The surface that the binder covered on its target, a DUF6970 domain-containing protein from Cytophagales, consisted mostly of loops, with some strand and helix. An acidic patch with aromatic side chains lay beside loops rich in valine, alanine and glycine. The binder was a helical miniprotein of 85 residues. All structures and outcomes described here came from prediction, and none was measured.

Target sequence: MSNPTFSGVQCVLKIRLTNPNMRAIYYLFFTVIVVSSCKEESEGVCTSEPFEAYEWLSDIRTNLDNSETVTSITQYVYNDNCVYEVNYGAYVDALVIVYNEQGEEICKFGGIAGFNTCPDFDEKATNEKVIFQK

Starting binder sequence: NLEEEERQKMRRILRRAFQYYVSAGEYEDAYYILKKMKEEFGASEEYYRYLKSLKDRYINKYNQDGEKPNKYLLYEMLYQLALLA

The two are predicted to dock like this:
């Protein structure tokens, strides 16, 4: 006997309504469709205490706090994951790096080369929360 | 709040455009982006730091290359920096 796996597919199964009057069903079962939406998970994805949770991020904050330029750390949801954008300074050639929760670089912007390794970031990133600003 | 999200998106896009124009050596366009930042978000510390850094890069680039800078652009940036003093 095989068990069907519904992990990432559960949201799709809720959307798979084949009734001919789709608009009327859409209104009547609005709450069910909203509950099955994976989009609501974005608010619960990010810890409210990122500096307590991630020593690597707390170390970055300390270095930024000692900087002589304007710096910041901003929390986002990007591609259904919590990410941290670090603005290392308000000067030409400054880097902006986006890190995942493990402290791994996933996006790089700026620098002498004018990097832009995530051209969709500014369009797709949501739930912006500035967690450090100097 | 939808309006605020669009404003923050604009701030990010302007920052990216500034970085692009600086890396391309298009300093007049980079300065135009800073003017846009000031118009939309005010004469902030961030604006001041970018402007000062751009002015220094502009002078440095032309000193290294033996070319004379566009003095109208240079004077404009110096004037704007003086207003912030």
């Amino acid at each position: 006997m095989s068990n069907p796996t519904f992990s990432g597919v559960q949201c799709v199964l809720k959307i798979r309504l084949t009734n001919p009057n789709m608009r009327a069903i859409y209104y009547l079962f609005f709450t069910v469709i909203v509950v099955s939406s994976c989009k609501e998970e974005s608010e619960g994805v990010c810890t409210s205490e990122p500096f307590e949770a991630y020593e690597w991020l707390s170390d970055i904050r300390t270095n930024l706090d000692n900087s002589e330029t304007v710096t910041s750390i901003t929390q986002y949801v990007y591609n259904d994951n919590c990410v941290y954008e670090v603005n290392y300074g308000a000067y030409v050639d400054a880097l902006v790096i986006v890190y995942n929760e493990q402290g791994e670089e996933i996006c790089k912007f700026g620098g002498i080369a004018g990097f832009n390794t995530c051209p969709d970031f500014d369009e797709k990133a949501t739930n912006e929360k500035v967690i450090f600003q100097k | 709040n939808l309006e605020e999200e669009e404003r923050q998106k604009m701030r990010r896009i302007l920052r990216r455009a500034f970085q692009y124009y600086v890396s391309a050596g298009e300093y007049e366009d980079a300065y135009y982006i800073l003017k846009k930042m000031k118009e939309e978000f005010g004469a902030s510390e961030e604006y001041y730091r970018y402007l000062k850094s751009l002015k220094d890069r502009y002078i440095n680039k032309y000193n290294q290359d033996g070319e004379k800078p566009n003095k109208y652009l240079l004077y404009e940036m110096l004037y704007q920096l003086a207003l912030l003093a």

Binder helix 1 faced the acidic patch, made of target Glu85, Asp122 and Glu128. Helix 3 lay against target Val70 and the loop from Ala90 to Asp93. Each variant was built on and compared with the best design so far, called the reference, which at first was the starting binder.

The first variant had asparagine in place of Ser23, a helix 1 residue that grazed target Ile112, Ala113 and Gly114. It ranked worse. Asn23 rested on target Gly114, the binder shifted, and its Leu54 lost contact with target Val92. There was probably little room for a larger side chain beside this loop.

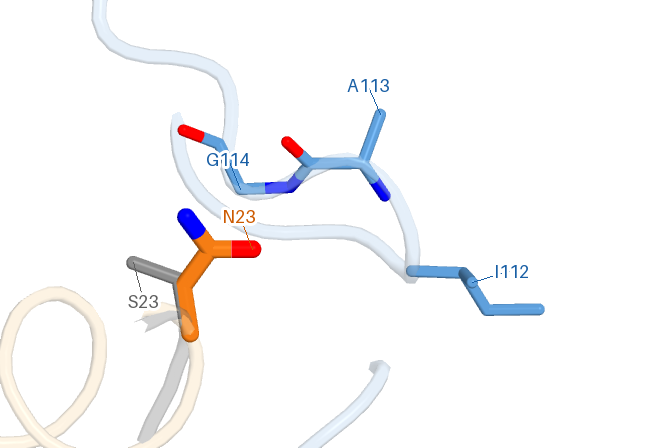
Asparagine (orange) in place of Ser23 (gray) near target Ile112, Ala113 and Gly114 (blue), with the old binder laid onto the new pose. Throughout, dashed lines are the polar contacts of just the one model drawn; a bond that most other predictions lack is treated as absent in the text.

Two swaps in helix 3 came next, aspartate in place of Glu46 and methionine in place of Tyr50. Glu46 had brushed target Val70, Asn87 and Ala90, while Tyr50 had lain against target Ala90 and Tyr91, with a hydrogen bond between its backbone and that of Ala90. The calculation strongly disfavored the pair. No reliable binding pose emerged, and neither swap could be singled out.

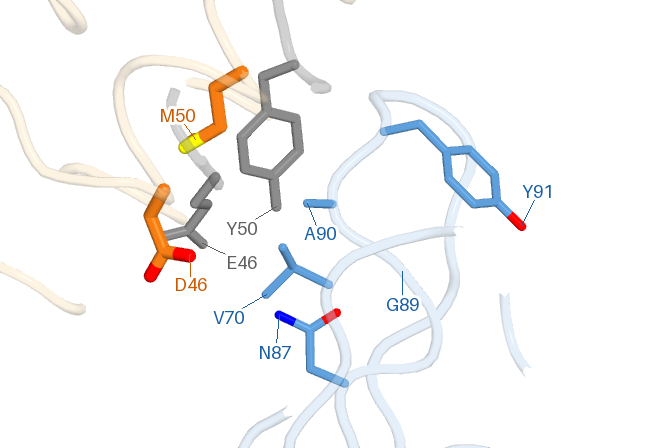
Methionine in place of Tyr50 and aspartate in place of Glu46, near target Val70, Asn87, Ala90 and Tyr91.

Another variant combined aspartate in place of Glu45 with arginine in place of Ser53. Glu45 had touched target Val70, and Ser53 had nestled against target Tyr91 and Val92, hydrogen bonding to the valine's backbone. It ranked far worse, with the binder's placement uncertain. Arginine may have been too bulky for the serine's niche, though the shorter acid could also have contributed.

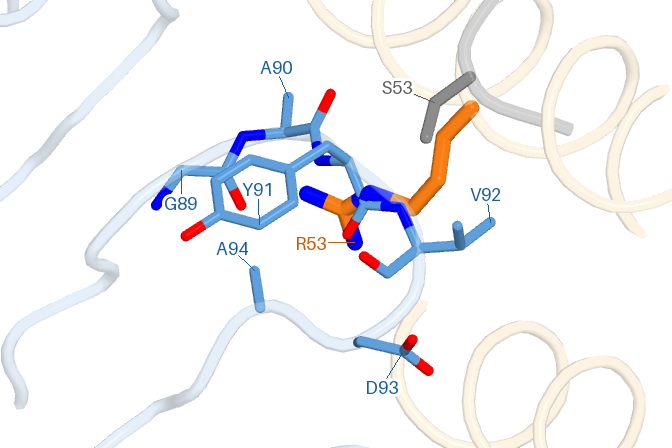
Arginine in place of Ser53, laid onto the earlier pose beside target Tyr91, Val92 and Asp93.

Tyrosine in place of Arg12 was tried together with threonine in place of Glu46. From helix 1, Arg12 had leaned on target Tyr76, formed salt bridges with Asp122 and Glu128, and hydrogen bonded to the Asp122 backbone. Glu46 had made only glancing contacts. This variant was heavily disfavored and gave no dependable pose. Losing a positive charge at the acidic patch was a plausible cause, but was not isolated.

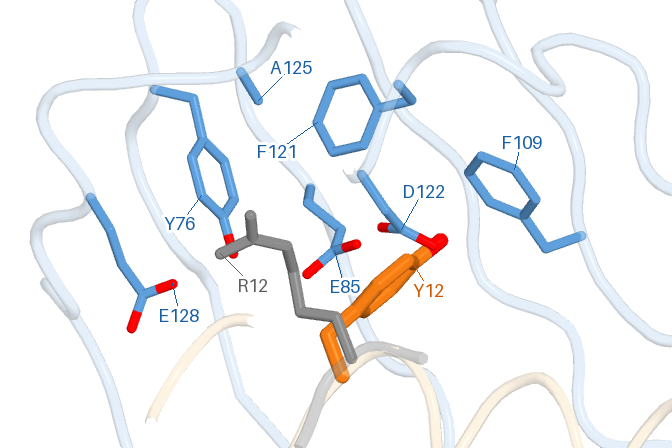
Tyrosine in place of Arg12, laid onto the earlier pose near target Tyr76, Asp122 and Glu128.

One helical turn along, valine went in place of Arg16, which had paired with target Glu85 and Asp122 and lain against Phe109. The variant ranked far worse, and the complex could not be modelled with confidence. A short, uncharged side chain presumably could neither reach the two acids nor compensate for their charge.

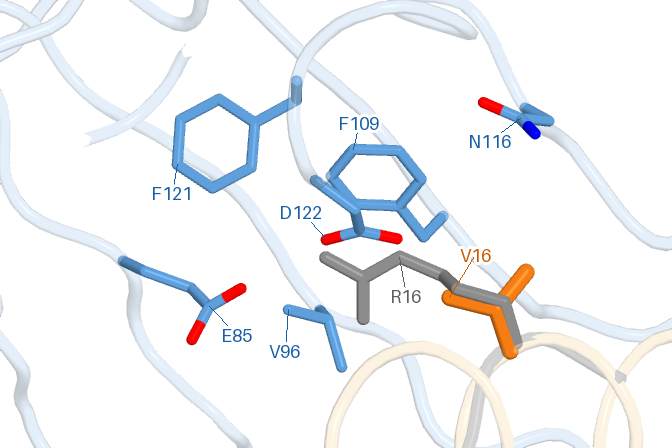
Valine in place of Arg16, laid onto the earlier pose near target Glu85, Phe109 and Asp122.

The next variant carried leucine in place of Tyr50, the helix 3 residue resting on target Ala90 and Tyr91. It ranked far better and became the reference. Leu50 kept both neighbours, though not the backbone hydrogen bond. Elsewhere, binder Arg11 gained a salt bridge to target Glu128, and binder Arg12 a hydrogen bond to the backbone of target Ala125. A compact hydrophobic side chain may have fitted the loop more easily, letting helix 1 settle too.

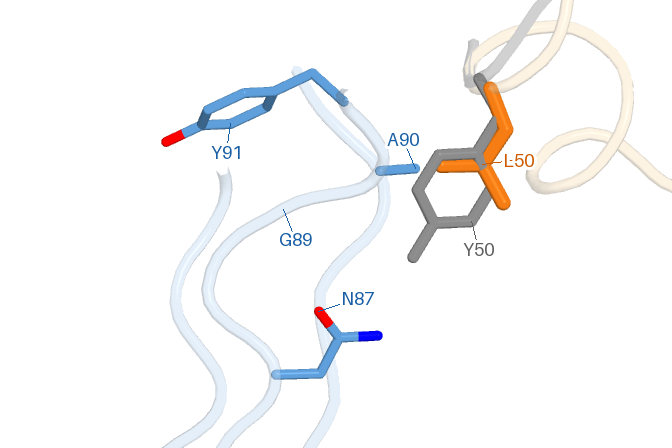
Leucine in place of Tyr50, beside target Ala90 and Tyr91.

Leucine was then put in place of Arg12, which now touched target Tyr76 and Asp122, paired with Glu128, and hydrogen bonded to the backbones of Asp122 and Ala125. The swap was strongly disfavored, leaving no trustworthy pose. Leucine offered neither charge nor side-chain hydrogen bond donors, so it probably could not sustain this network.

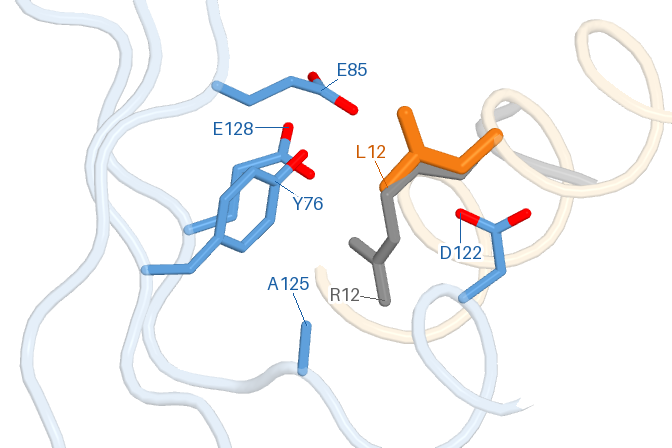
Leucine in place of Arg12, laid onto the earlier pose near target Tyr76, Asp122, Ala125 and Glu128.

Glutamate went in place of both Tyr20 and Arg49. Tyr20, in helix 1, had no consistent partner, while Arg49, in helix 3, had touched target Thr69, Val70 and Ala90 and hydrogen bonded to the Glu68 backbone. The variant ranked better, and both swaps were carried forward. Glu20 hydrogen bonded to target Asn116. Glu49 kept the packing and now hydrogen bonded to target Thr69 and the Val70 backbone. These polar contacts may have helped, although the credit could not be divided between the swaps.

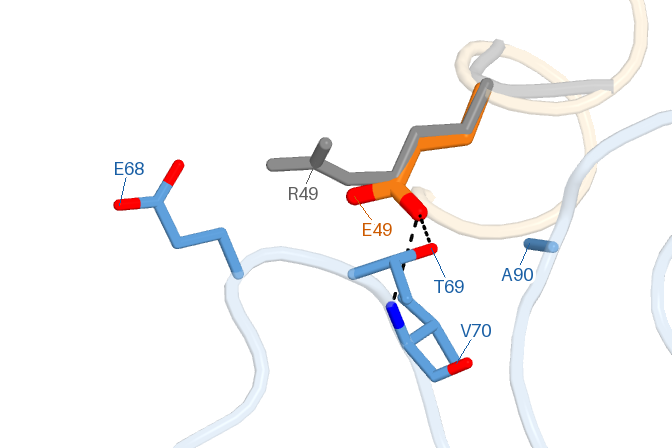
Glutamate in place of Arg49, near target Glu68, Thr69, Val70 and Ala90.

Lysine in place of Glu20 reversed the charge of the residue bonded to target Asn116. The ranking was essentially unchanged, and the reference kept its glutamate. Lys20 found no lasting partner, which suggested that the hydrogen bond counted for little.

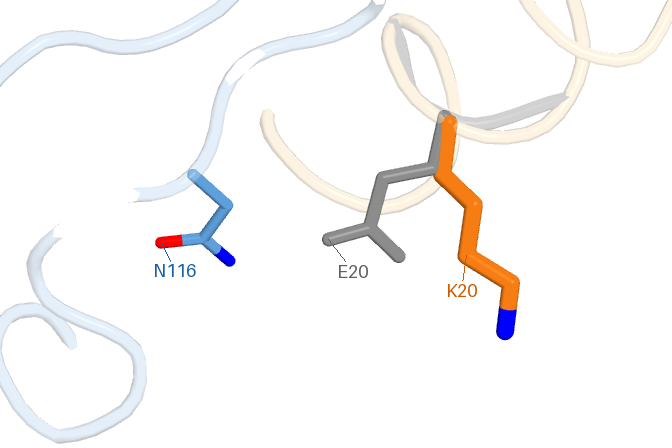
Lysine in place of Glu20, near target Asn116.

In binder helix 4, aspartate went in place of Glu76, which had made no regular contact with the target. The calculation was indifferent, and the swap was not kept. Asp76 made none either, as seemed natural for a conservative change away from the interface.

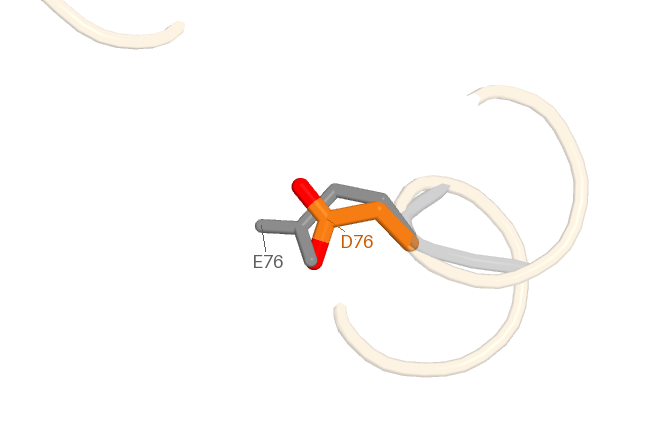
Aspartate in place of binder Glu76, with the old binder laid onto the new pose and no target residue close enough to draw.

A further variant had arginine in place of Glu49 and phenylalanine in place of Leu50. Glu49 had engaged target Thr69, Val70 and Ala90, and Leu50 target Ala90 and Tyr91. The pair ranked worse. Phe50 kept the same neighbours, but Arg49 only rested on target Thr69 and Ala90, without hydrogen bonds. Binder Lys9 lost its salt bridge to target Glu123, although binder Arg12 gained one to target Asp122 and binder Ser53 added packing against target Val92. Either the lost polar contacts or the return of a ring at position 50 could have been responsible.

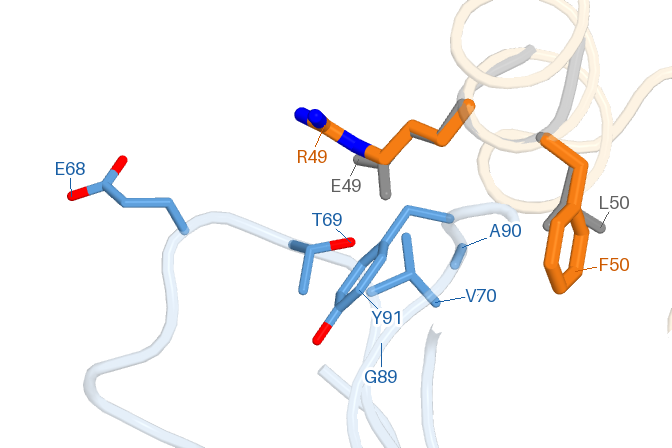
Arginine in place of Glu49 and phenylalanine in place of Leu50, near target Thr69, Val70, Ala90 and Tyr91.

Lysine in place of Arg12 preserved the charge of the side chain lying among target Tyr76, Asp122, Ala125 and Glu128. It ranked far worse. Lys12 paired with target Glu85 instead, and binder Gln8, Lys9 and Gln19 lost their packing against target Glu128, Glu123 and Gly110, respectively. Charge alone was apparently insufficient. Arginine's broad guanidinium group could probably serve several acceptors in a geometry that lysine's amine could not match.

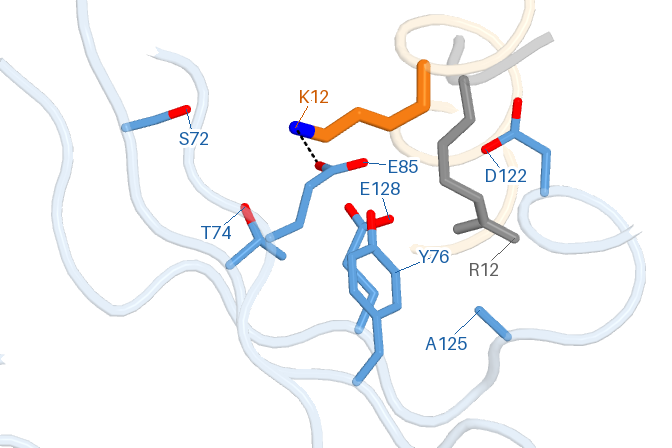
Lysine in place of Arg12, near target Tyr76, Glu85, Asp122, Ala125 and Glu128.

Arginine in place of Ile13 came with tyrosine in place of Arg57. Ile13, in helix 1, had skimmed target Asp122, and Arg57, in helix 3, had covered target Val92 and paired with Asp93. The calculation heavily disfavored this variant and found no convincing pose. Removing that salt bridge was one possible cause, and disturbing the binder's own packing at position 13 was another.

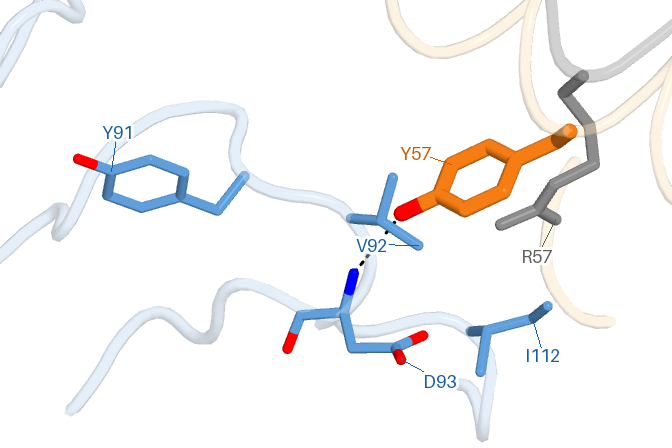
Tyrosine in place of Arg57, near target Tyr91, Val92, Asp93 and Ile112.

Helix 1 next received arginine in place of Gln8 and leucine in place of Ser23. Gln8 had rested on target Glu128, and Ser23 had lightly touched the target loop from Ile112 to Gly114. The result ranked far worse. Arg8 met target Glu128 without forming a salt bridge, and Leu23 pressed on target Ala113 and Gly114, while binder Lys9, Gln19 and Leu54 lost contacts. As with asparagine, extra bulk at position 23 may have displaced the binder, though Arg8 could not be excluded.

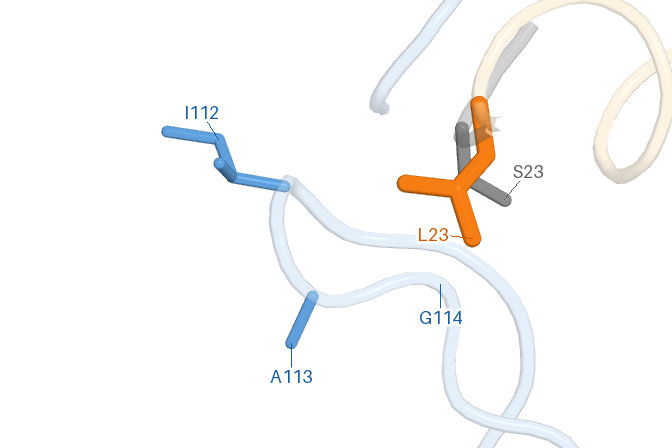
Leucine in place of Ser23, beside target Ile112, Ala113 and Gly114.

In helix 3, arginine went in place of Glu46 and isoleucine in place of Leu54. Glu46 had sat at the fringe of target Val70, Asn87 and Ala90, and Leu54 against target Val92. The combination was strongly disfavored. Yet Arg46 hydrogen bonded to target Asn87 and touched Ala90, Ile54 still met target Val92, and binder Arg15 and Ser53 gained contacts. The contacts did not explain this result.

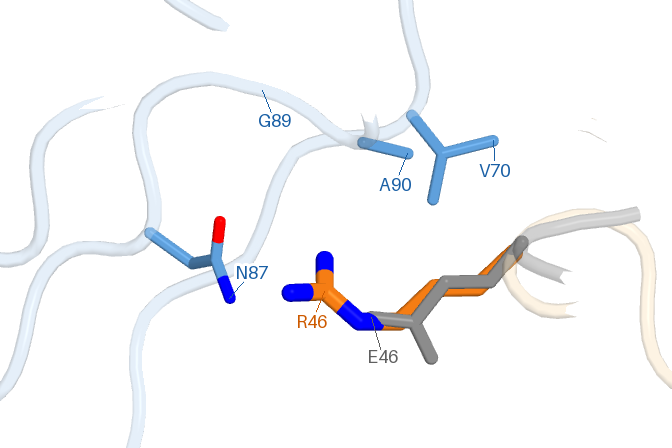
Arginine in place of Glu46, near target Val70, Asn87 and Ala90.

Methionine was tried in place of Ser53, which had touched target Tyr91 and hydrogen bonded to the Val92 backbone. This variant ranked far worse and could not be placed reliably on the target. Like arginine earlier, methionine added length and removed the hydroxyl, suggesting that the site needed a small hydrogen bonding residue.

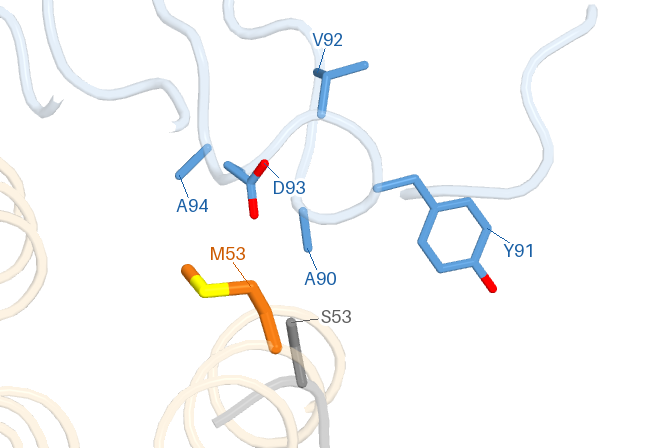
Methionine in place of Ser53, beside target Tyr91, Val92 and Asp93.

Histidine in place of Glu20 again altered the partner of target Asn116. It ranked about level with the reference, which was retained. His20 made no persistent contact, so the earlier gain probably owed more to Glu49, or to removing Tyr20, than to this hydrogen bond.

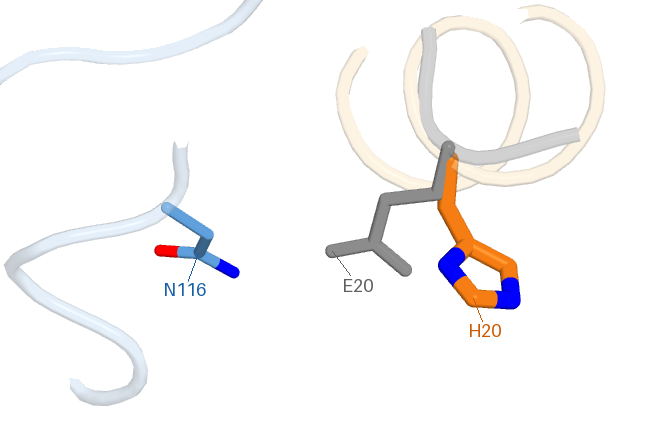
Histidine in place of Glu20, near target Asn116.

Methionine in place of Arg12 was combined with valine in place of Glu20. Arg12 had engaged target Tyr76, Asp122, Ala125 and Glu128, and Glu20 target Asn116. The calculation strongly disfavored the variant. Met12 lay against target Tyr76, Phe121 and Asp122 without polar bonds, Val20 had no stable partner, and binder Lys9 parted from target Glu123. Since position 20 had tolerated other swaps, losing arginine's polar network was the likelier cause.

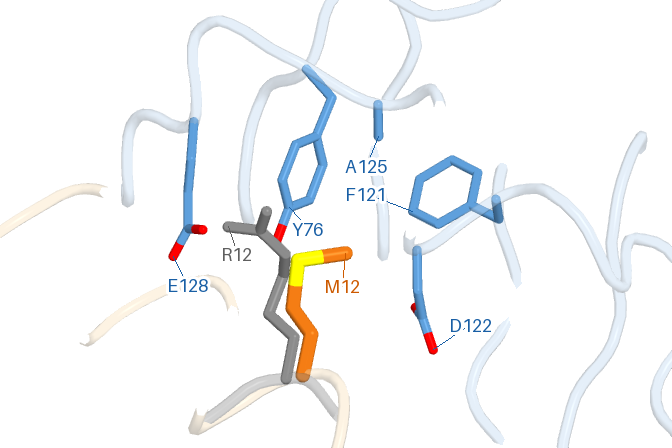
Methionine in place of Arg12 near target Tyr76, Phe121 and Asp122, with the old binder laid onto the new pose.

The best design overall had leucine in place of Tyr50 and glutamate in place of both Tyr20 and Arg49. It ranked far better than the start, and its interface was predicted with confidence.

Final binder sequence: NLEEEERQKMRRILRRAFQEYVSAGEYEDAYYILKKMKEEFGASEEYYELLKSLKDRYINKYNQDGEKPNKYLLYEMLYQLALLA

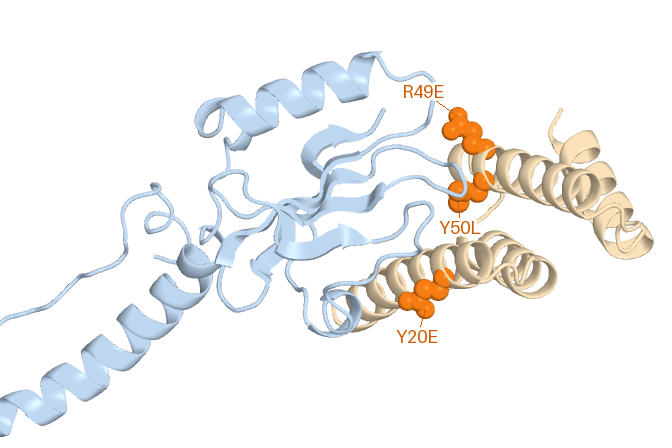
The final complex, with the target pale blue, the binder pale orange and the side chains that differ from the start as orange spheres.

On helix 1, the predictions favored arginines facing the target's acidic patch. Binder Arg12 reached target Glu128 and the backbones of Asp122 and Ala125, and even lysine could not stand in for it. Binder Arg16 bridged target Glu85 and Asp122, with binder Lys9 paired nearby with target Glu123.

On helix 3, they favored a close fit to the target's loops: leucine at binder position 50 against target Ala90 and Tyr91, a small serine at 53 bonded to the target Val92 backbone, and probably glutamate at 49 for target Thr69 and Val70. Binder Phe18, Val22 and Leu54 gave target Val92 a hydrophobic surround, completed by binder Arg57, which also paired with target Asp93.

Binder positions 20 and 76 tolerated the single swaps tried. The predictions argued against giving up Arg12 or Arg16, enlarging Ser23 or Ser53 and, with less certainty, replacing Arg57 or putting an aromatic ring at position 50.